Client: Which surface of the target does this binder cover?

Consultant: It covers two helical stretches and the adjoining loops of the bacterial divalent-cation tolerance protein CutA. The binder is a three-helix miniprotein of 67 residues. Every structure and binding effect here, however reasonable, is computed rather than measured.

Client: Here is the target sequence: MTSKPSSRQAADSRESRENRDSQWTTLCVVTTTVADAAEADDLGRSLVAAKAAACVQSESITSYYEWDGVLQATPEWRLVCKTLPDALPRLTELLRKQHSYEVPQISMRTELCLQDYAQWLRKQVHA

And the starting binder: DFDPDDAIGVAEAGVEALRGWSRERQAALLERRIEQFRRKLARTRDEDIREFARLNIAVFEEALREL

The first step is Trp21Asp, in the loop after the binder's first helix. What happens?

Consultant: It is predicted to bind far better. Trp21 rests against target Arg45, whereas Asp21 answers that positive charge with a salt bridge. Binder Arg32 also gains a salt bridge to target Asp41. This variant becomes the parent sequence, the best design so far, on which new mutations are made and judged.

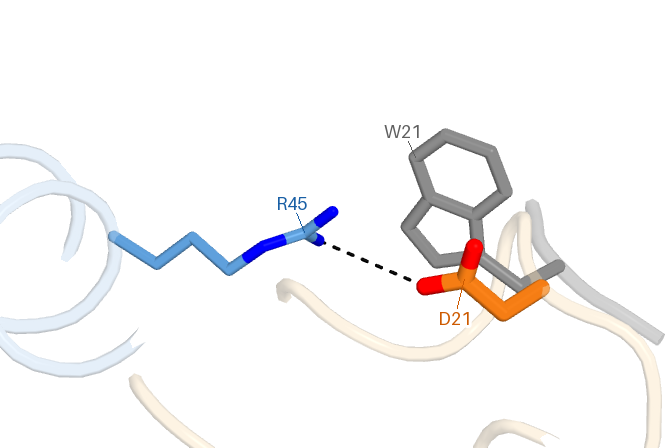
Trp21Asp beside target Arg45, with the old side chain gray, the new one orange and target residues blue. Dashes in these pictures mark polar contacts in a single prediction; the text goes by what most predictions agree on, which may be fewer bonds.

Client: What about Asp6Tyr, in the first helix?

Consultant: That is expected to hurt, so Asp6 stays. Tyrosine lies against target Arg90 and hydrogen-bonds to it, but this probably does not repay the loss of aspartate's salt bridge to the same arginine.

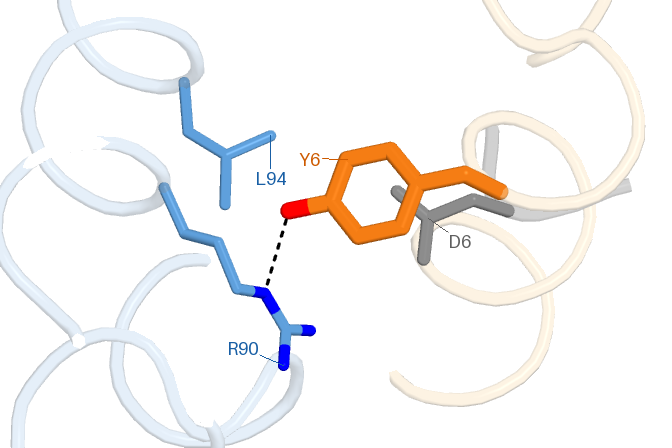
Asp6Tyr with target Arg90 and Leu94.

Client: And Val10Leu in the first helix, with Arg32Ile in the second?

Consultant: The pair scores far below the parent sequence. Val10 nestles against target Ala50 and Leu94, while Arg32 forms salt bridges with target Asp41 and Asp42. The variant cannot be placed reliably on the target, so crowding and lost charge pairing are only possible explanations.

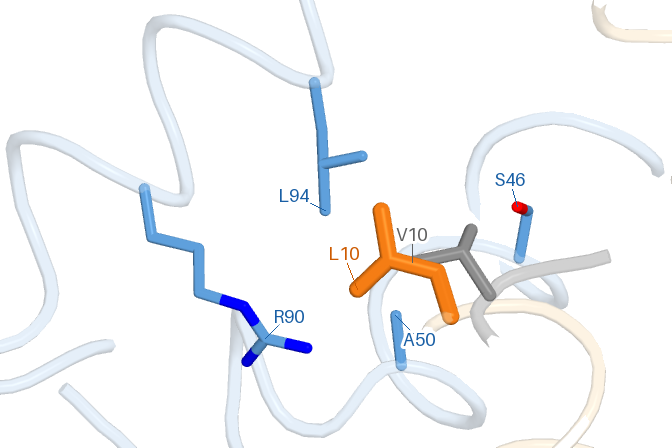
Val10Leu among target Ser46, Ala50, Arg90 and Leu94.

Client: How do Val10Met and Ala13Leu fare, both in the first helix?

Consultant: They are predicted to be very harmful, and no dependable binding geometry emerges. Val10 and Ala13 meet target Ala50 and Ala49 respectively. Such small side chains let helices approach closely, and larger ones may force them apart.

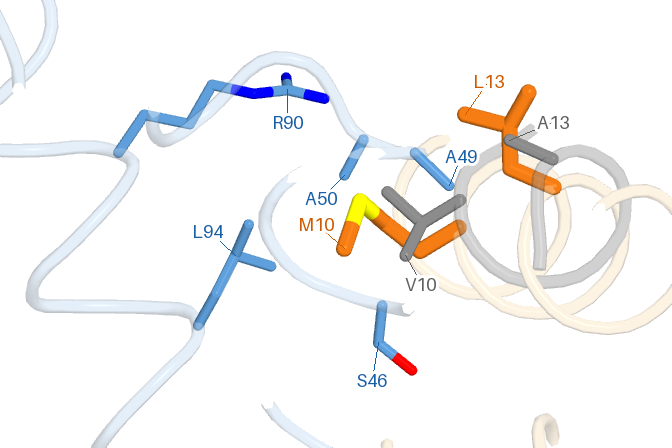
Val10Met and Ala13Leu facing target Ala49, Ala50 and Leu94.

Client: Next comes Asp6Phe, with Ile49Thr in the third helix.

Consultant: This step is predicted to be harmless but no better, and is not kept. Phe6 trades the salt bridge for packing against target Arg90 and Leu94, while Thr49 touches target Lys97 as isoleucine does. Binder Arg43 loses its hydrogen bond to the backbone of target Ser100, and binder Asp46 its salt bridge to target Arg96. The new packing may offset these losses.

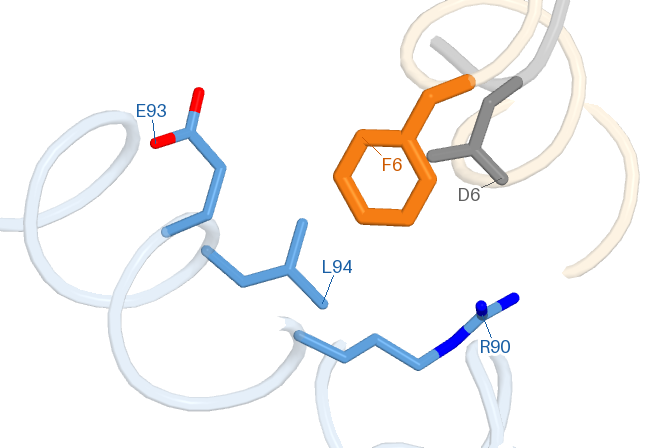
Asp6Phe with target Arg90, Glu93 and Leu94.

Client: What of Arg32Val and Lys40Gln, both in the second helix?

Consultant: Together they are expected to hurt badly. Valine cannot replace arginine's salt bridges, and glutamine may not reproduce the hydrogen bonds from Lys40 to the backbone of target Arg96 and His99. The variant's placement is uncertain, and either mutation could be responsible.

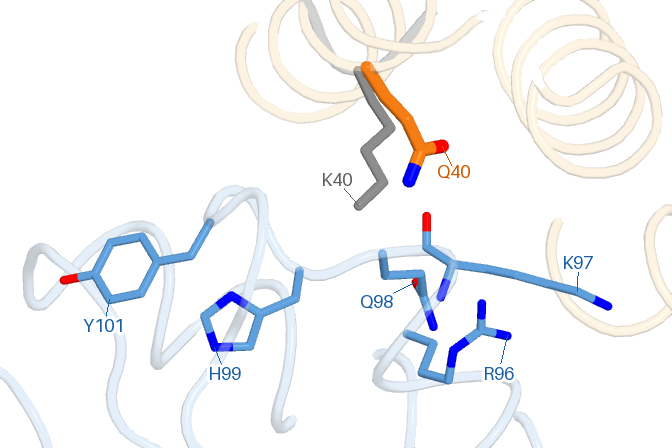
Lys40Gln, overlaid on the parent's pose, near target Arg96, Lys97 and His99.

Client: Suppose Asp21Trp is combined with Gln36Glu, in the second helix.

Consultant: Predicted binding is far worse, with no trustworthy docking. The reversion removes the salt bridge to target Arg45. Gln36 only grazes target Glu39 and Asp42, and a glutamate there would plausibly be repelled by them.

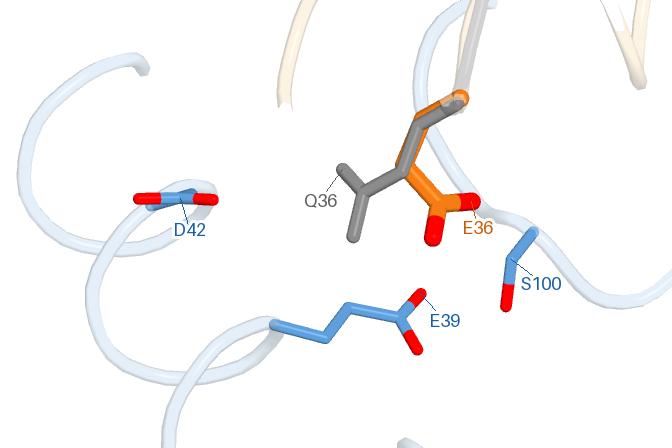
Gln36Glu near target Glu39, Asp42 and Ser100.

Client: And the neighbouring mutations Arg32Met and Arg33Leu?

Consultant: They score far below the parent sequence. Both arginines lie against target Asp42, and the variant has no well-defined bound position. Removing positive charge opposite an acidic patch is a likely cause.

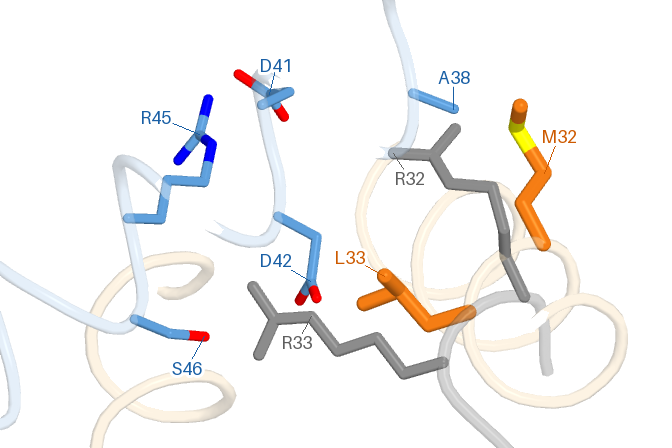
Arg32Met and Arg33Leu opposite target Ala38, Asp41 and Asp42.

Client: What does Ala13Tyr do alongside Phe52Gln, in the third helix?

Consultant: The combination is predicted to be very harmful. Phe52 lies across target Leu94, Lys97 and Gln98, offering a nonpolar face that glutamine lacks, and tyrosine may be too bulky opposite target Ala49. Without a reliable model of the complex, both remain inferences.

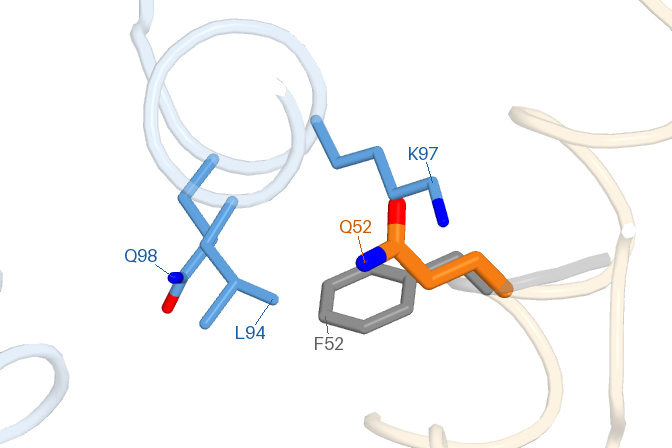
Phe52Gln, overlaid on the parent's pose, with target Leu94, Lys97 and Gln98.

Client: How about Phe37Leu, in the second helix, with Phe52Tyr?

Consultant: This variant is expected to bind far worse, and its position on the target is unresolved. Both phenylalanines press against target Gln98. The changes are chemically modest, which suggests that at least one site needs a close fit.

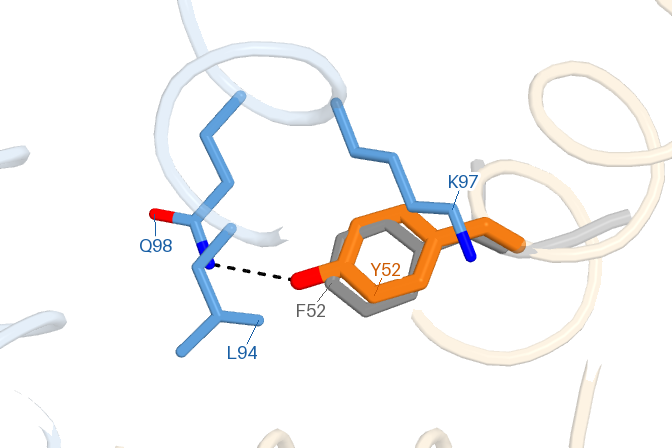
Phe52Tyr beside target Leu94, Lys97 and Gln98.

Client: What happens with Arg33Ile alone?

Consultant: It scores far below the parent sequence. Arg33 leans on target Asp42 without a salt bridge in this parent, and the variant yields no convincing complex. That contact hardly explains so large a drop.

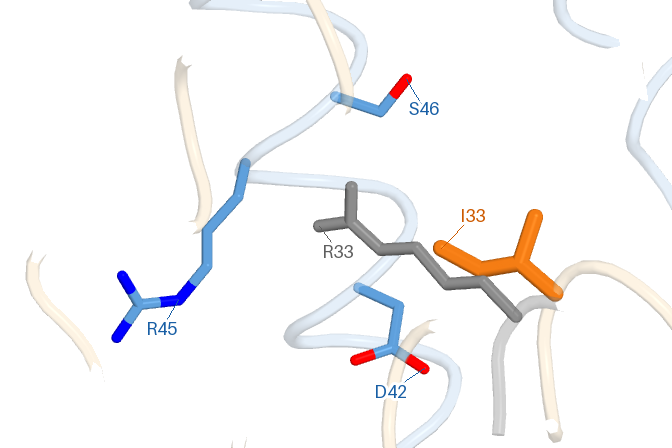
Arg33Ile near target Asp42, Arg45 and Ser46.

Client: And Arg32Trp alone?

Consultant: It is predicted to be harmful. Tryptophan covers target Ala38, Glu39 and Asp42 but gives up the salt bridges to Asp41 and Asp42. Packing apparently cannot stand in for charge here.

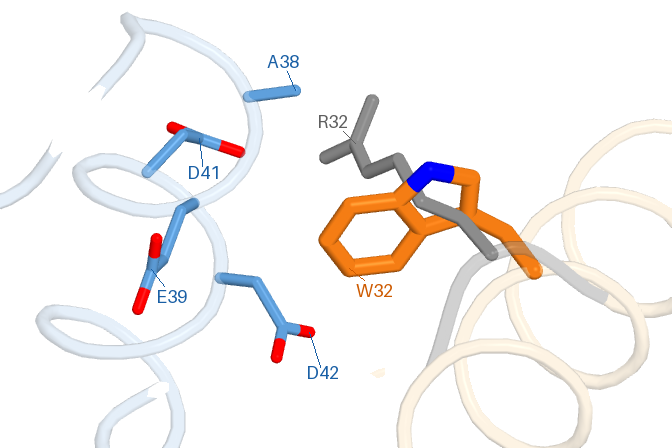
Arg32Trp with target Ala38, Glu39, Asp41 and Asp42.

Client: What if Arg33Ile comes with Glu31Arg, in the same helix?

Consultant: That is expected to hurt greatly, again leaving the binding geometry uncertain. Glu31 makes no lasting contact with the target, so an arginine there may be poorly placed to substitute for Arg33.

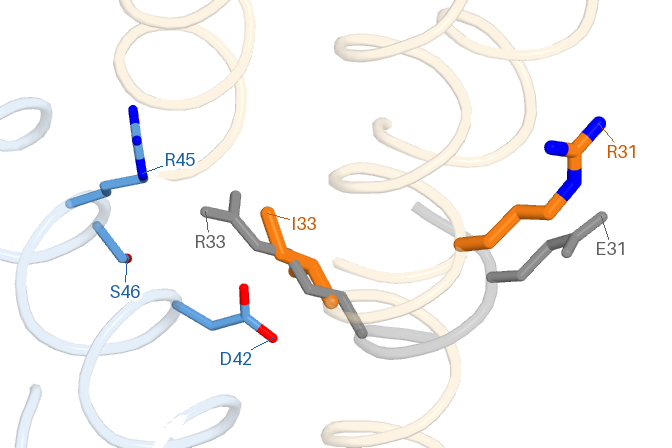
Arg33Ile and Glu31Arg, with target Asp42, Arg45 and Ser46.

Client: Now Gly14His, in the first helix, with Gln36Arg.

Consultant: These are predicted to be very helpful, and both enter the parent sequence. Gly14 merely brushes target Ala49, whereas His14 rests on target Arg45 and Ser46. Binder Arg36 turns glutamine's marginal contact into salt bridges with target Asp36, Glu39 and Asp42. Both the added packing and the charge pairing could contribute, and their shares cannot be separated.

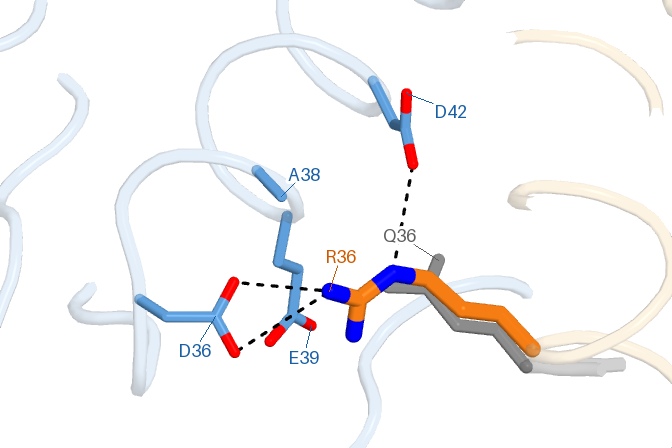
Gln36Arg facing target Asp36, Ala38, Glu39 and Asp42.

Client: How does Arg32Gly with Arg36Asn compare?

Consultant: It scores far below the new parent sequence. Neither replacement keeps a stable contact with the target, so these positions lose their salt bridges to the acidic patch. Glycine may also weaken the helix. A new contact between binder Lys40 and target Lys97 does not compensate.

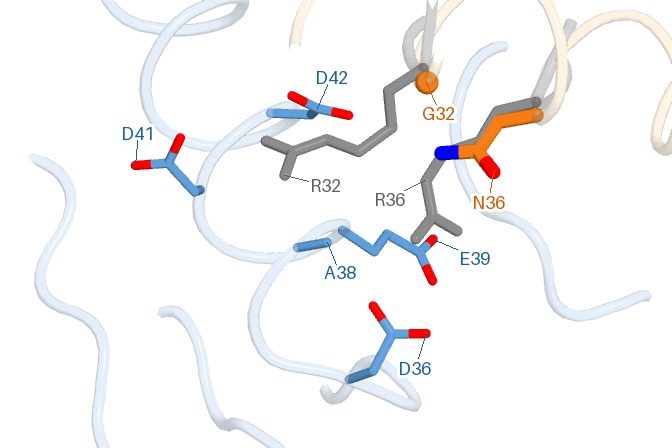
Arg32Gly and Arg36Asn opposite target Asp36, Glu39, Asp41 and Asp42.

Client: What about Arg25Glu, early in the second helix?

Consultant: It is predicted to be neutral and is not carried forward. Arg25 sits near the like charge of target Arg45, while Glu25 finds no consistent partner. Any repulsion relieved is presumably small.

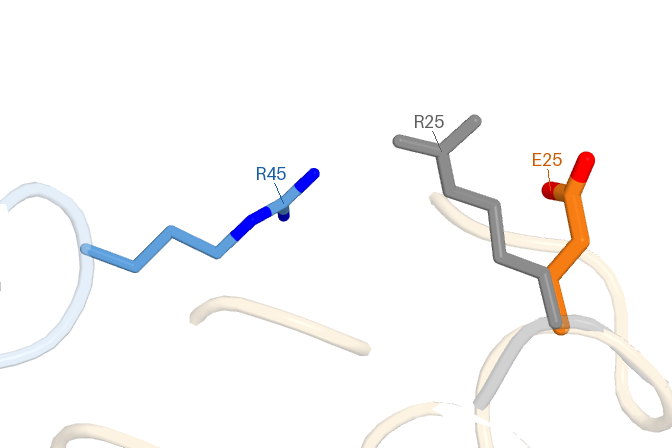
Arg25Glu with target Arg45.

Client: And Ala13Leu with Lys40Glu?

Consultant: That design is predicted to bind far worse. Leu13 still meets target Ala49, but Glu40 loses lysine's hydrogen bond to the backbone of target His99, as expected of a carboxylate that cannot donate one. Binder Arg36 gains contacts with target Gln98, His99 and Ser100, while losing its bridge to target Asp36 and its packing on Glu39. Binder His14 also leaves target Arg45. Either mutation could drive this rearrangement.

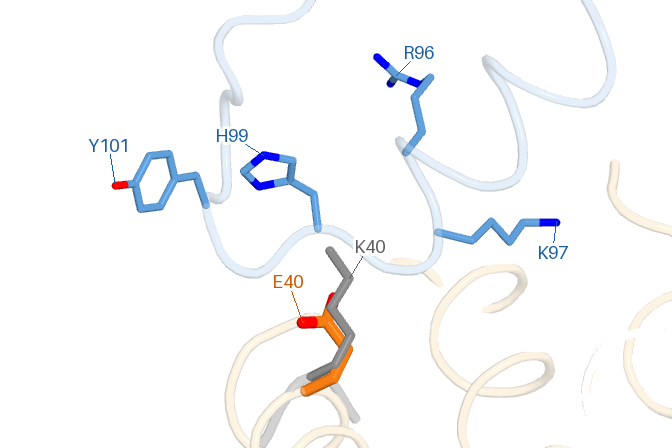
Lys40Glu near target Arg96, Lys97, His99 and Tyr101.

Client: What do Arg33Ile and Ile49Thr do together?

Consultant: They are expected to help, and both are kept. Ile33 stays against target Asp42 but lacks the hydrogen bond that Arg33 makes to target Gln98 in this parent. Thr49 keeps the contact with target Lys97. Binder His14 exchanges target Arg45 for Asp42, and salt bridges disappear between binder Arg36 and target Asp36, and between binder Asp46 and target Arg96.

These contacts do not explain the gain. Arg33Ile scores very poorly in the earlier parent, so context seems to matter. Perhaps Arg36 now supplies the positive charge needed near target Asp42, though Thr49 may also play a part.

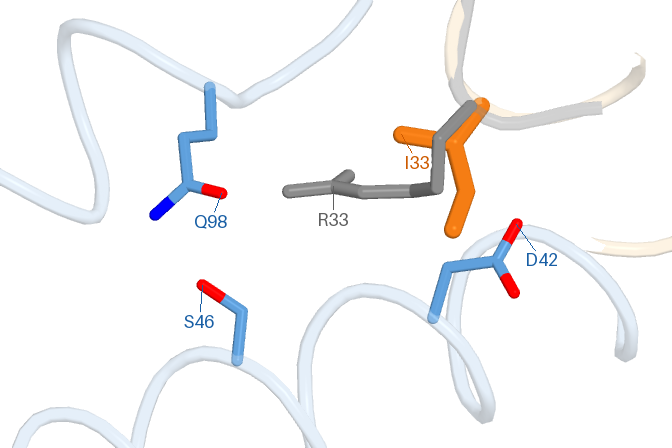
Arg33Ile with target Asp42, Ser46 and Gln98.

Client: Which design is best overall?

Consultant: The one carrying Gly14His, Trp21Asp, Arg33Ile, Gln36Arg and Ile49Thr. It is predicted to bind far better than the start, with a confidently modelled interface.

Its sequence is: DFDPDDAIGVAEAHVEALRGDSRERQAALLERIIERFRRKLARTRDEDTREFARLNIAVFEEALREL

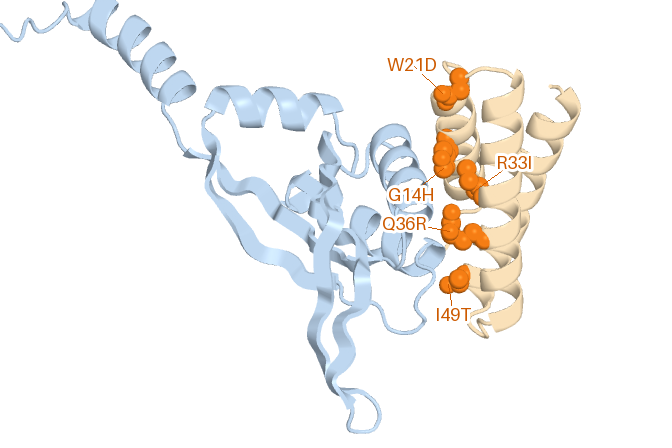
The final complex, with the target pale blue, the binder pale orange and side chains that differ from the start as orange spheres.

Client: So what does this target want from a binder?

Consultant: The predictions favor matched charges around a closely fitted centre. Binder Arg32 and Arg36 face the target's acidic Glu39, Asp41 and Asp42, while binder Asp21 and Asp6 pair with target Arg45 and Arg90. Binder Lys40 and Arg43 donate hydrogen bonds to the target backbone between Arg96 and Ser100.

For packing, they favor the binder's small Val10 and Ala13 against target Ala49, Ala50 and Leu94, its His14 against target Ser46, and its Phe37 and Phe52 around target Gln98. Much of that evidence comes from paired mutations, so the individual preferences are tentative.

They argue against enlarging binder positions 10 and 13, altering the phenylalanines, or removing positive charge at 32, 36 or 40. Isoleucine at 33 is favored only in the company of His14, Arg36 and Thr49.